The surface we are looking at belongs to a globin domain-containing protein from Daphnia. Two helical stretches form most of it, with adjoining loop residues at the edges. It offers a polar patch of histidines, glutamine and aspartate, beside a greasier area of alanines, leucines and phenylalanine. Our binder is a nanobody of 124 residues. Every structure and binding outcome here is a computed prediction, and none comes from an experiment.

Here is the target: MSHTSPNGSQLLEDLQREQPETIASSDDNPIDPVTGLSQRERDYIQQSWHHVRQDLKAAGLGFFQAFFKAHPDYQLKFKKFADVPADQLADNKSFLVHAMSVMNAVTMVVDSLDDIPKLVNELKNLGKNHGRHNIKTENFRNLTVVLVAFLESALGSQLFPEDVKQSWIKALDVVVGVVATGLPQPSPDDDAGSAM

And here is the starting nanobody: EVQLVESGGGLVQPGGSLTLSCAASGFTSRPYLIAWYRQAPGKKRELVAGIRSSGYAFYMDSVKGRFTISRDNAKNSVYLQMNSLRAEDTAVYYCATNRKGPYPSYNADGYDLWGQGTLVTVSS

Here is the predicted structure of the unmutated complex.
Amino acid sequence: MSHTSPNGSQLLEDLQREQPETIASSDDNPIDPVTGLSQRERDYIQQSWHHVRQDLKAAGLGFFQAFFKAHPDYQLKFKKFADVPADQLADNKSFLVHAMSVMNAVTMVVDSLDDIPKLVNELKNLGKNHGRHNIKTENFRNLTVVLVAFLESALGSQLFPEDVKQSWIKALDVVVGVVATGLPQPSPDDDAGSAM
Amino acid sequence: EVQLVESGGGLVQPGGSLTLSCAASGFTSRPYLIAWYRQAPGKKRELVAGIRSSGYAFYMDSVKGRFTISRDNAKNSVYLQMNSLRAEDTAVYYCATNRKGPYPSYNADGYDLWGQGTLVTVSS
Repeated sequence: MSHTSPNGSQLLEDLQREQPETIASSDDNPIDPVTGLSQRERDYIQQSWHHVRQDLKAAGLGFFQAFFKAHPDYQLKFKKFADVPADQLADNKSFLVHAMSVMNAVTMVVDSLDDIPKLVNELKNLGKNHGRHNIKTENFRNLTVVLVAFLESALGSQLFPEDVKQSWIKALDVVVGVVATGLPQPSPDDDAGSAM
Repeated sequence: EVQLVESGGGLVQPGGSLTLSCAASGFTSRPYLIAWYRQAPGKKRELVAGIRSSGYAFYMDSVKGRFTISRDNAKNSVYLQMNSLRAEDTAVYYCATNRKGPYPSYNADGYDLWGQGTLVTVSS
């Protein structure tokens, strides 16, 4: 469904074709030089996450159900809930703590999109905190792929159109890159994955 | 048995107001998501607004600022207050629930229970 009224939808198309007032569009859509994200992209991420954060525990449960469905071996890496059946995870305290920690980390990323030095510092600390658990860049990248798929499925095409999706993909690629700077270099003896 | 029953539809002039009700009965637990959809003649059913069990309400752009969704937990009912009605709001209005998982999809194909619908006609 369109997010605009009939008049608004036509006005939006006209503004995209006509350029006299868009001479200032680059000034109205500044690009953050560190992340490469435009203001529009940051707004899209913040606006879409607003829907999710209003029921964050439910979102965390839904996300991790999708994550463990996509990567069944990752649940085994969490010793405190490795053997907990899927229909009992919602009542497992260790799982809930971890799920909320991940959801709060995503929320921190979204809330810090307008304070990039803070964002970078927090992400480097996140990488350092996971380094002693033998977590690799691939594990973070796999999580972000499932996160985008979860948001797309949960919010639907009316609240998560392609421009919003691409904004998330772009932002999460930056996030993974910064988190990785806090991870130690893997060694052959450290190839066994750890739970995130 | 599990049911959703809409009521409150009718004929109203442009600029007028109506309140739709969606009464839920027979549920063993409160659904995670209840939404209002509408279907105008010859058109596909479209999402209008929804409310989560947490109390969070959301709206499509076409109705933002004019429609308000709310719930009454004691009556197991969800309401759609429709103000500043326009001719394009003419449709059969349905409430629906999506009970698939703790954060169900807002897409129509995820909803597993629908009411019978209530007709809203906005005509001068």

Numbering runs sequentially along each chain, without an antibody scheme. The binder's CDR2 loop meets the target around His51, Gln54 and Asp55, while CDR3 reaches from target Ala58 across to Ala154 and Leu159. Each variant makes one replacement in the best design so far, which we call the incumbent, and is judged against it.

## Tyrosine 103 to phenylalanine

We begin in CDR3, where changing tyrosine 103 to phenylalanine is predicted to impair binding. The tyrosine rests against target Ala58, Ala59, Phe150 and Ala154 and hydrogen-bonds to the backbone of His51. Phenylalanine keeps that packing and adds Val52 and Asp55, but the hydrogen bond is gone. The hydroxyl seems useful, though this bond need not be the reason. We keep the starting design.

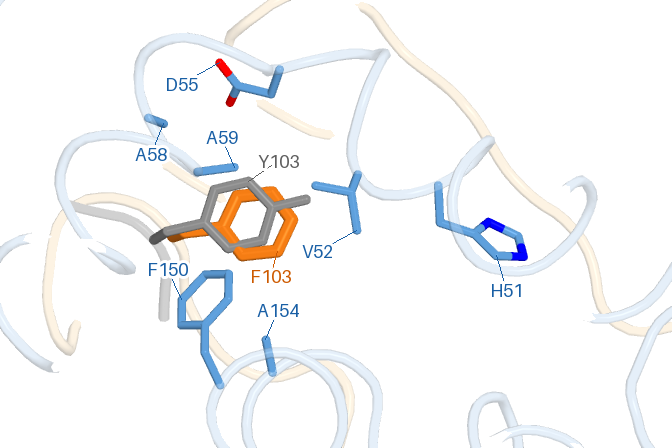
Binder tyrosine 103 to phenylalanine, with the old side chain gray, the new one orange, and target residues including His51, Ala58 and Phe150 blue. Here and below, any dashes link polar atoms that lie close in one sampled model; only those that persist from model to model count as bonds in the text.

## Tyrosine 106 to aspartate

Further along CDR3, we change tyrosine 106 to aspartate, and predicted binding is greatly reduced. Tyrosine lies against target Leu155 and Leu159, and its backbone hydrogen-bonds to that of Ala154. With aspartate, the binder cannot be placed reliably. A short, charged group is plausibly a poor partner for two leucines.

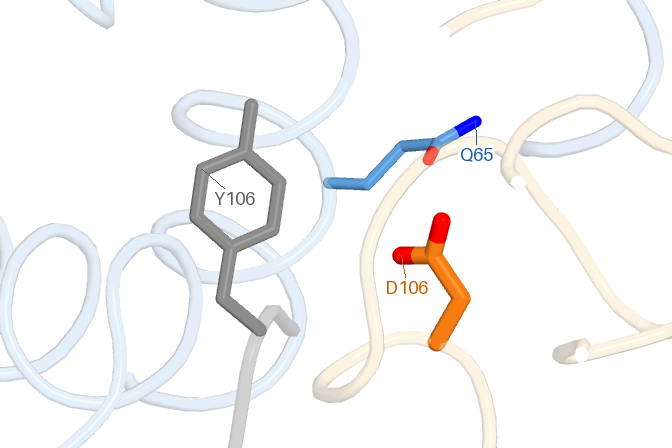
Binder tyrosine 106 to aspartate, with target Gln65 drawn and the old binder superimposed on the new pose.

## Phenylalanine 58 to leucine

In CDR2, changing phenylalanine 58 to leucine is predicted to improve binding. The ring touches target Leu159, whereas leucine touches both Leu159 and His51. Elsewhere, binder Ser105 gains packing against target Ala154 and a hydrogen bond to its backbone, while binder Arg52 loses its packing against Asp55 and binder Asn107 its bond to the Ser157 backbone. The smaller side chain may let the surfaces settle together better. This variant becomes the incumbent.

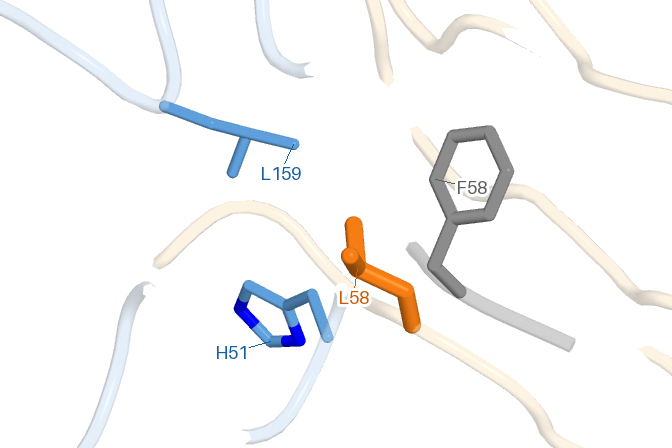
Binder phenylalanine 58 to leucine, beside target His51 and Leu159.

## Tyrosine 106 to histidine

With Leu58 in place, changing tyrosine 106 to histidine sharply reduces predicted binding. Where tyrosine engages target Ala154, Leu155 and Leu159, we now have no dependable arrangement from which to read contacts. Histidine is aromatic, but its smaller, more polar ring may cover the leucines poorly.

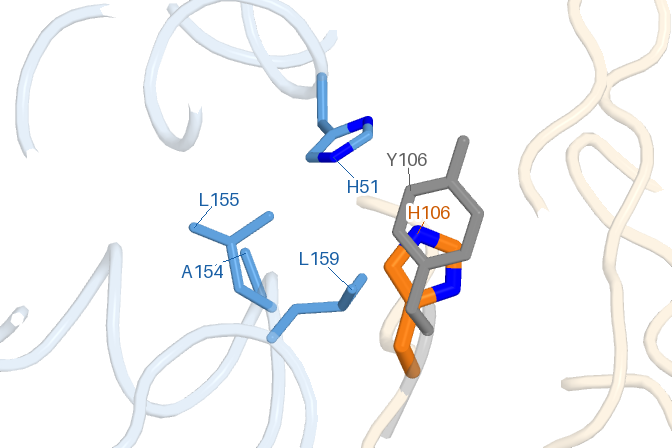
Binder tyrosine 106 to histidine, with target His51, Ala154, Leu155 and Leu159.

## Tyrosine 56 to leucine

Back in CDR2, the replacement of tyrosine 56 with leucine is predicted to impair binding severely. Tyrosine contacts target His50 and Gln54 and hydrogen-bonds to His51. Leucine retains only Gln54, and binder Tyr106 also loses touch with target Leu155. Leucine apparently lacks the reach and the polar tip to engage the histidines.

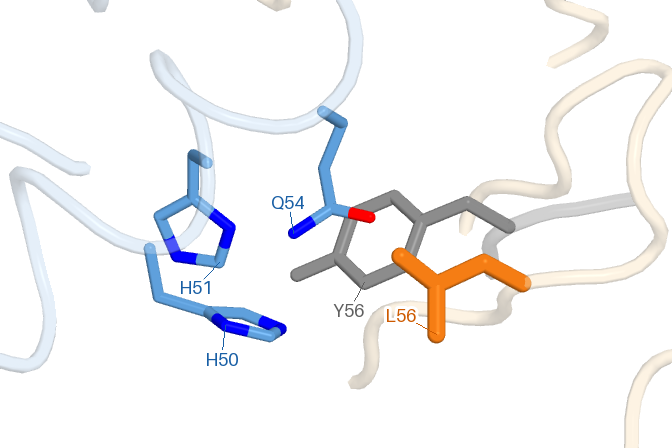
Binder tyrosine 56 to leucine, near target His50, His51 and Gln54.

## Tyrosine 106 to tryptophan

When we change tyrosine 106 to tryptophan, predicted binding is reduced. The backbone bond to target Ala154 and the contact with Leu155 survive, but the Leu159 contact goes and the binder shifts. Its framework Leu47 loses target Gln158 and Leu159, and its Leu58 loses His51. The larger ring seems to fit only at its neighbours' expense.

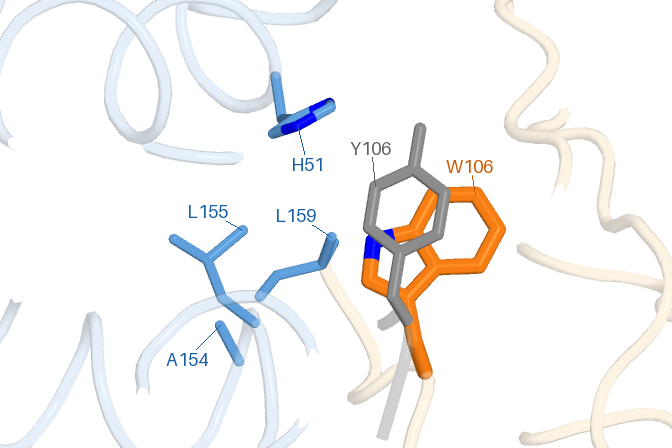
Binder tyrosine 106 to tryptophan, with target His51, Ala154, Leu155 and Leu159.

## Tyrosine 106 to arginine

Changing tyrosine 106 to arginine brings a large drop in predicted binding. The model no longer settles on a trustworthy complex, so we cannot say what replaces tyrosine's contacts with target Ala154, Leu155 and Leu159. Together with aspartate, this suggests that the patch accepts neither sign of charge.

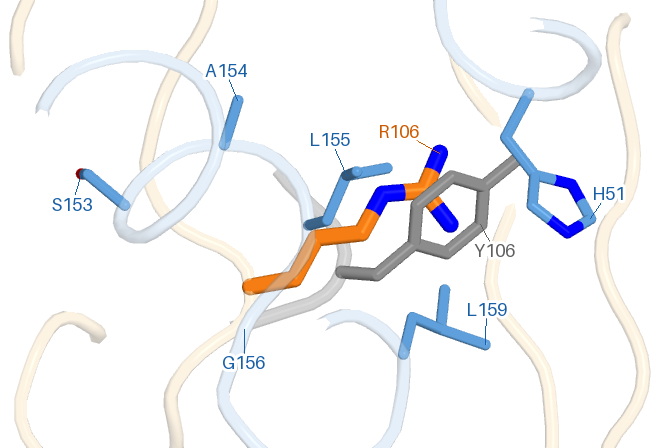
Binder tyrosine 106 to arginine, with target residues including Ala154, Leu155 and Leu159.

## Tyrosine 32 to phenylalanine

In CDR1, we change tyrosine 32 to phenylalanine, and predicted binding is essentially unchanged. Tyrosine hydrogen-bonds to target Asp55, while phenylalanine makes no lasting target contact. That bond seems to add little, perhaps because Asp55 already has a salt bridge to binder Arg52. The incumbent keeps its tyrosine.

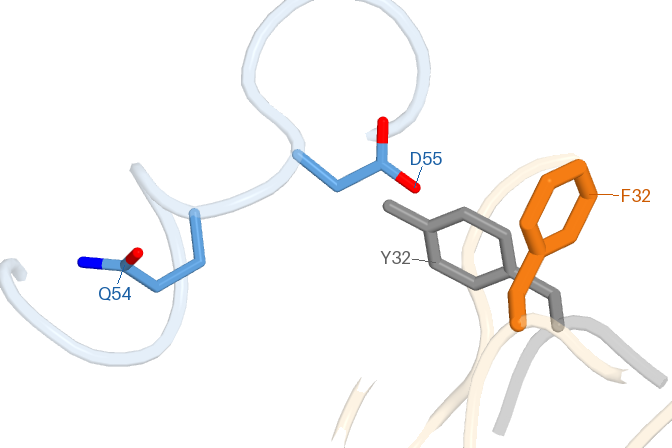
Binder tyrosine 32 to phenylalanine, with target Gln54 and Asp55.

## Serine 29 to isoleucine

Also in CDR1, changing serine 29 to isoleucine is predicted to improve binding greatly. Neither residue makes steady contact with the target, so the contacts do not explain the gain. A larger hydrophobic side chain might stabilize the loop against the nanobody's body, but that is conjecture. The new incumbent carries Ile29 alongside Leu58.

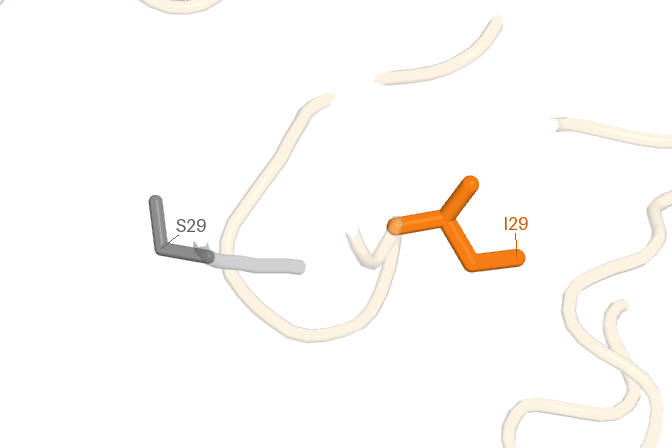
Binder serine 29 to isoleucine, with the old binder superimposed on the new pose and no target residue near enough to draw.

## Tyrosine 106 to phenylalanine

On this background we change tyrosine 106 to phenylalanine, and predicted binding falls steeply. The backbone bond to target Ala154 and the packing against Leu159 remain, but the Leu155 contact disappears, as does the bond from binder Ser105 to the Ala154 backbone. The tyrosine hydroxyl has no identified bonding partner on the target, so the size of the loss is only partly explained. It may help position the ring.

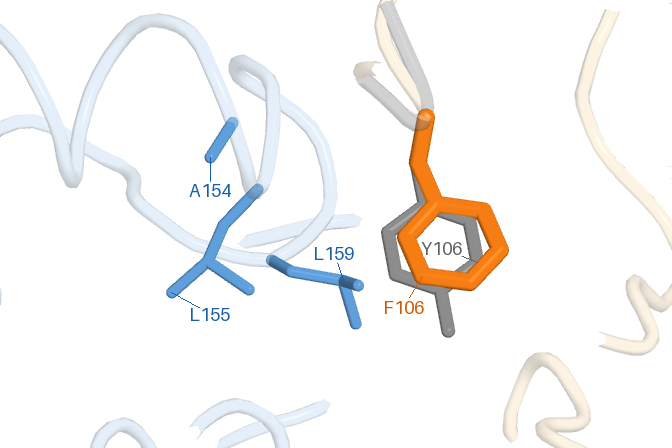
Binder tyrosine 106 to phenylalanine, with target Ala154, Leu155 and Leu159 and the old binder overlaid on the new pose.

## Tyrosine 106 to histidine, with Ile29

Changing tyrosine 106 to histidine, now with Ile29 present, is predicted to impair binding. This time we can read the contacts: histidine keeps target Ala154 and Leu155 but loses Leu159. The binder moves, its Leu58 leaving target His51 and its Ser105 leaving Ala154. A new bond from binder Asn107 to the target's Ser157 backbone apparently cannot compensate.

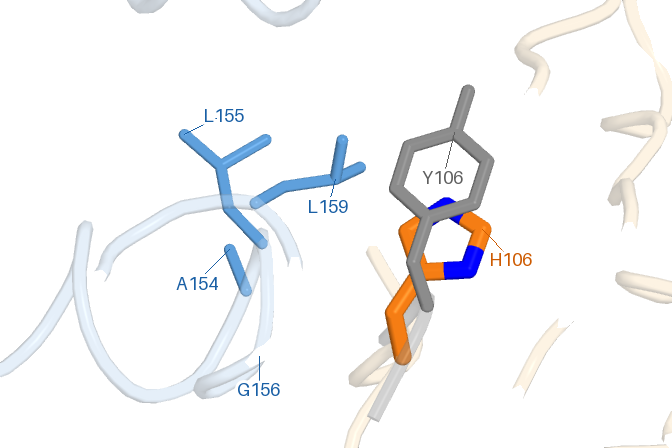
Binder tyrosine 106 to histidine, with target Ala154, Leu155, Gly156 and Leu159.

## Tyrosine 56 to phenylalanine

We change tyrosine 56 to phenylalanine, and predicted binding is reduced. The ring stays against target Gln54 but trades His51 for His50, losing the His51 hydrogen bond. Binder Arg52 gains contact with target Gln54, and binder Tyr103 bonds to the Val52 backbone, yet the link to His51 seems to be worth more.

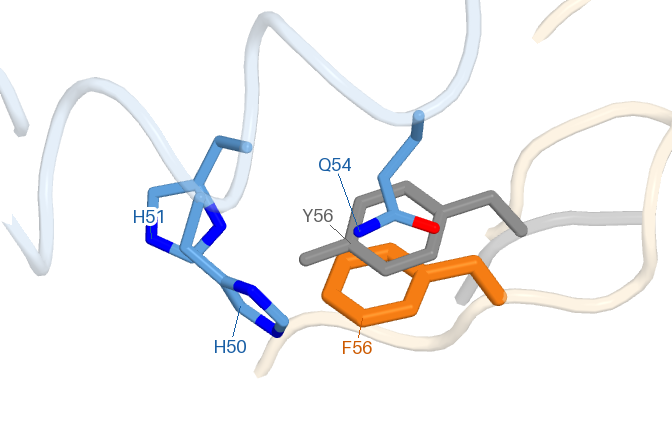
Binder tyrosine 56 to phenylalanine, beside target His50, His51 and Gln54.

## Tyrosine 56 to tryptophan

Enlarging the ring, from tyrosine 56 to tryptophan, is predicted to impair binding. Tryptophan touches target His50 as well as His51 and Gln54, and its hydrogen bond goes to Gln54 instead of His51. Broader contact does not help here, which suggests that the partner and geometry of the bond matter.

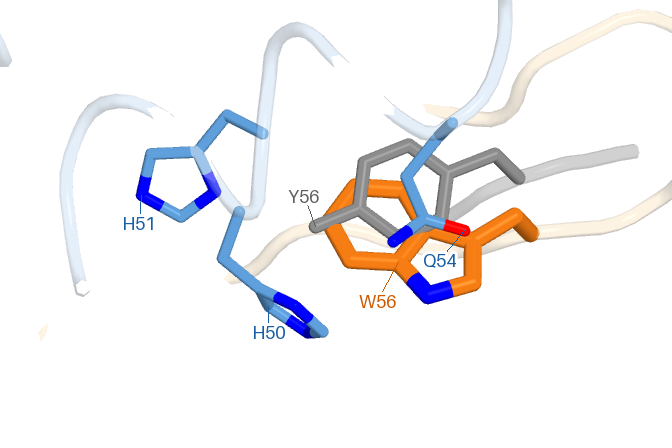
Binder tyrosine 56 to tryptophan, with target His50, His51 and Gln54.

## Isoleucine 34 to methionine

In CDR1, we change isoleucine 34 to methionine, and predicted binding is improved. Neither side chain has a persistent target contact, so the interface gives no direct explanation. Flexible methionine may sit better within the nanobody itself. Met34 joins Ile29 and Leu58 in the incumbent.

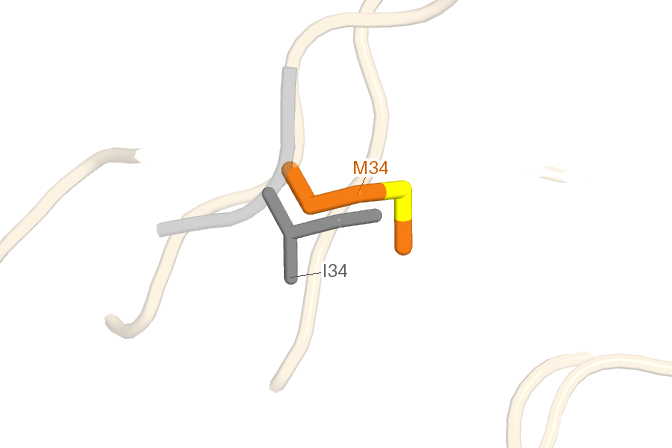
Binder isoleucine 34 to methionine, with no target residue close enough to show.

## Tyrosine 56 to arginine

Changing tyrosine 56 to arginine is predicted to impair binding greatly. Arginine touches and hydrogen-bonds to target Gln54 but gives up His51 entirely. Binder Ser54 loses its bond to target Asp55, binder Pro102 leaves Leu61, and binder Asn107 takes over from Ser105 in bonding to the target's Ser153 backbone. Every replacement at position 56 loses the His51 hydrogen bond, and those without a ring fare worst, so both features probably contribute.

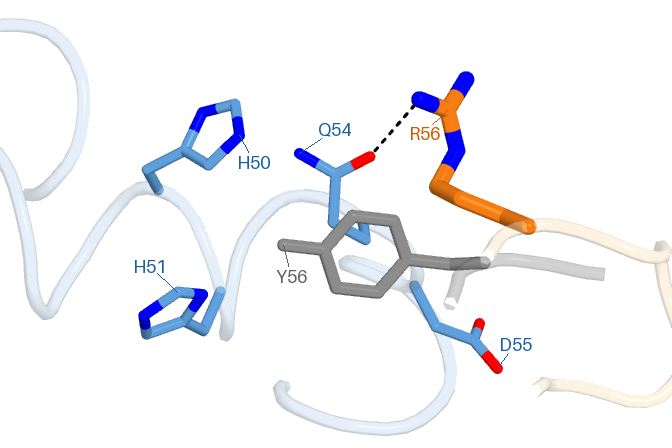
Binder tyrosine 56 to arginine, with target His50, His51, Gln54 and Asp55.

## Tyrosine 103 to phenylalanine, in the current incumbent

We return to the change of tyrosine 103 to phenylalanine, and predicted binding is again reduced. The ring keeps target Ala58, Ala59, Phe150 and Ala154 but exchanges Asp55 for Val52. Asp55 also loses its salt bridge to binder Arg52 and its bond to binder Ser54, although binder Tyr56 gains target His50. In this incumbent Tyr103 has no hydrogen bond to His51, so that bond cannot explain both results. The hydroxyl may instead help organize the polar surroundings.

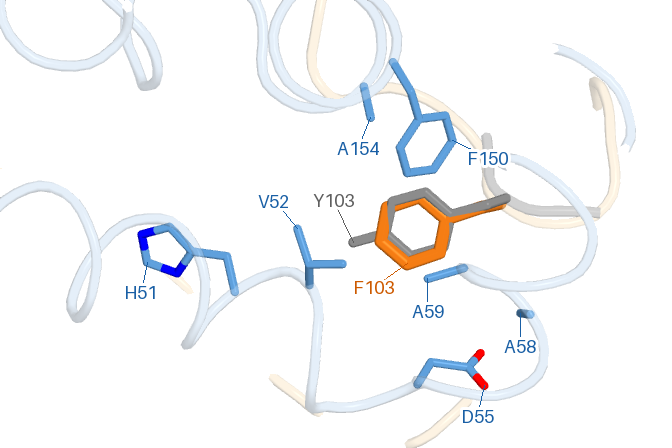
Binder tyrosine 103 to phenylalanine, among target residues including Val52, Asp55, Ala58 and Phe150.

## Tyrosine 103 to threonine

Going from tyrosine 103 to threonine lowers predicted binding. In place of the ring's broad packing, threonine only grazes target Ala58, Gly62 and Phe150. Binder Arg52 and Ser54 lose their links to target Asp55, and binder Pro102 loses Leu61. Arg52 picks up the target's His51 backbone and Gln54, and binder Tyr56 picks up His50, but threonine seems too small to span the two helices. The incumbent stands.

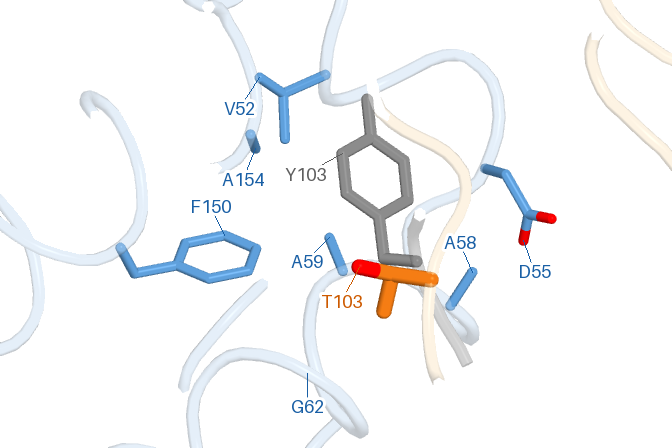
Binder tyrosine 103 to threonine, with target residues including Asp55, Ala58, Gly62 and Phe150.

## What the target wants

The best design overall combines phenylalanine 58 to leucine, serine 29 to isoleucine and isoleucine 34 to methionine. Its predicted binding is far better than that of the start, and its interface is modelled with confidence.

Here is its sequence: EVQLVESGGGLVQPGGSLTLSCAASGFTIRPYLMAWYRQAPGKKRELVAGIRSSGYALYMDSVKGRFTISRDNAKNSVYLQMNSLRAEDTAVYYCATNRKGPYPSYNADGYDLWGQGTLVTVSS

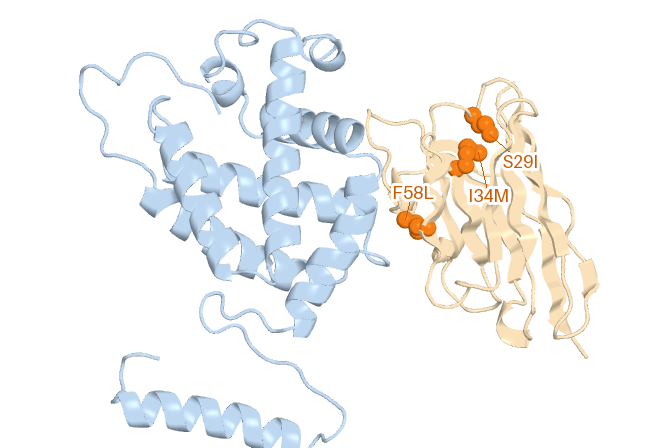
The whole final complex, with the target pale blue, the binder pale orange and the side chains that differ from the start as orange spheres.

The predictions favor an interface built on three binder tyrosines. Tyr56 brings a ring and a hydrogen bond to target His51. Tyr103 spans the helices, from Asp55, Ala58 and Ala59 to Phe150 and Ala154. Tyr106 covers both Leu155 and Leu159 while its backbone pairs with Ala154. Around them, binder Arg52 and Ser54 hold target Asp55, binder Ser105 bonds to the backbone of Ser153 and Ala154, and framework Leu47 and Met60 meet the target loop at Gln158, although no variant tests these supporting residues directly.

At binder position 58, the predictions prefer leucine, which reaches target His51 as well as Leu159. They also favor isoleucine at 29 and methionine at 34, so positions without direct contact deserve attention, while the hydroxyl at 32 appears dispensable. They weigh heavily against charge at 106 and against leucine or arginine at 56, and they disfavor shrinking 103 to threonine. Even phenylalanine, which lacks only the hydroxyl, is predicted to weaken binding at each of the three central tyrosines.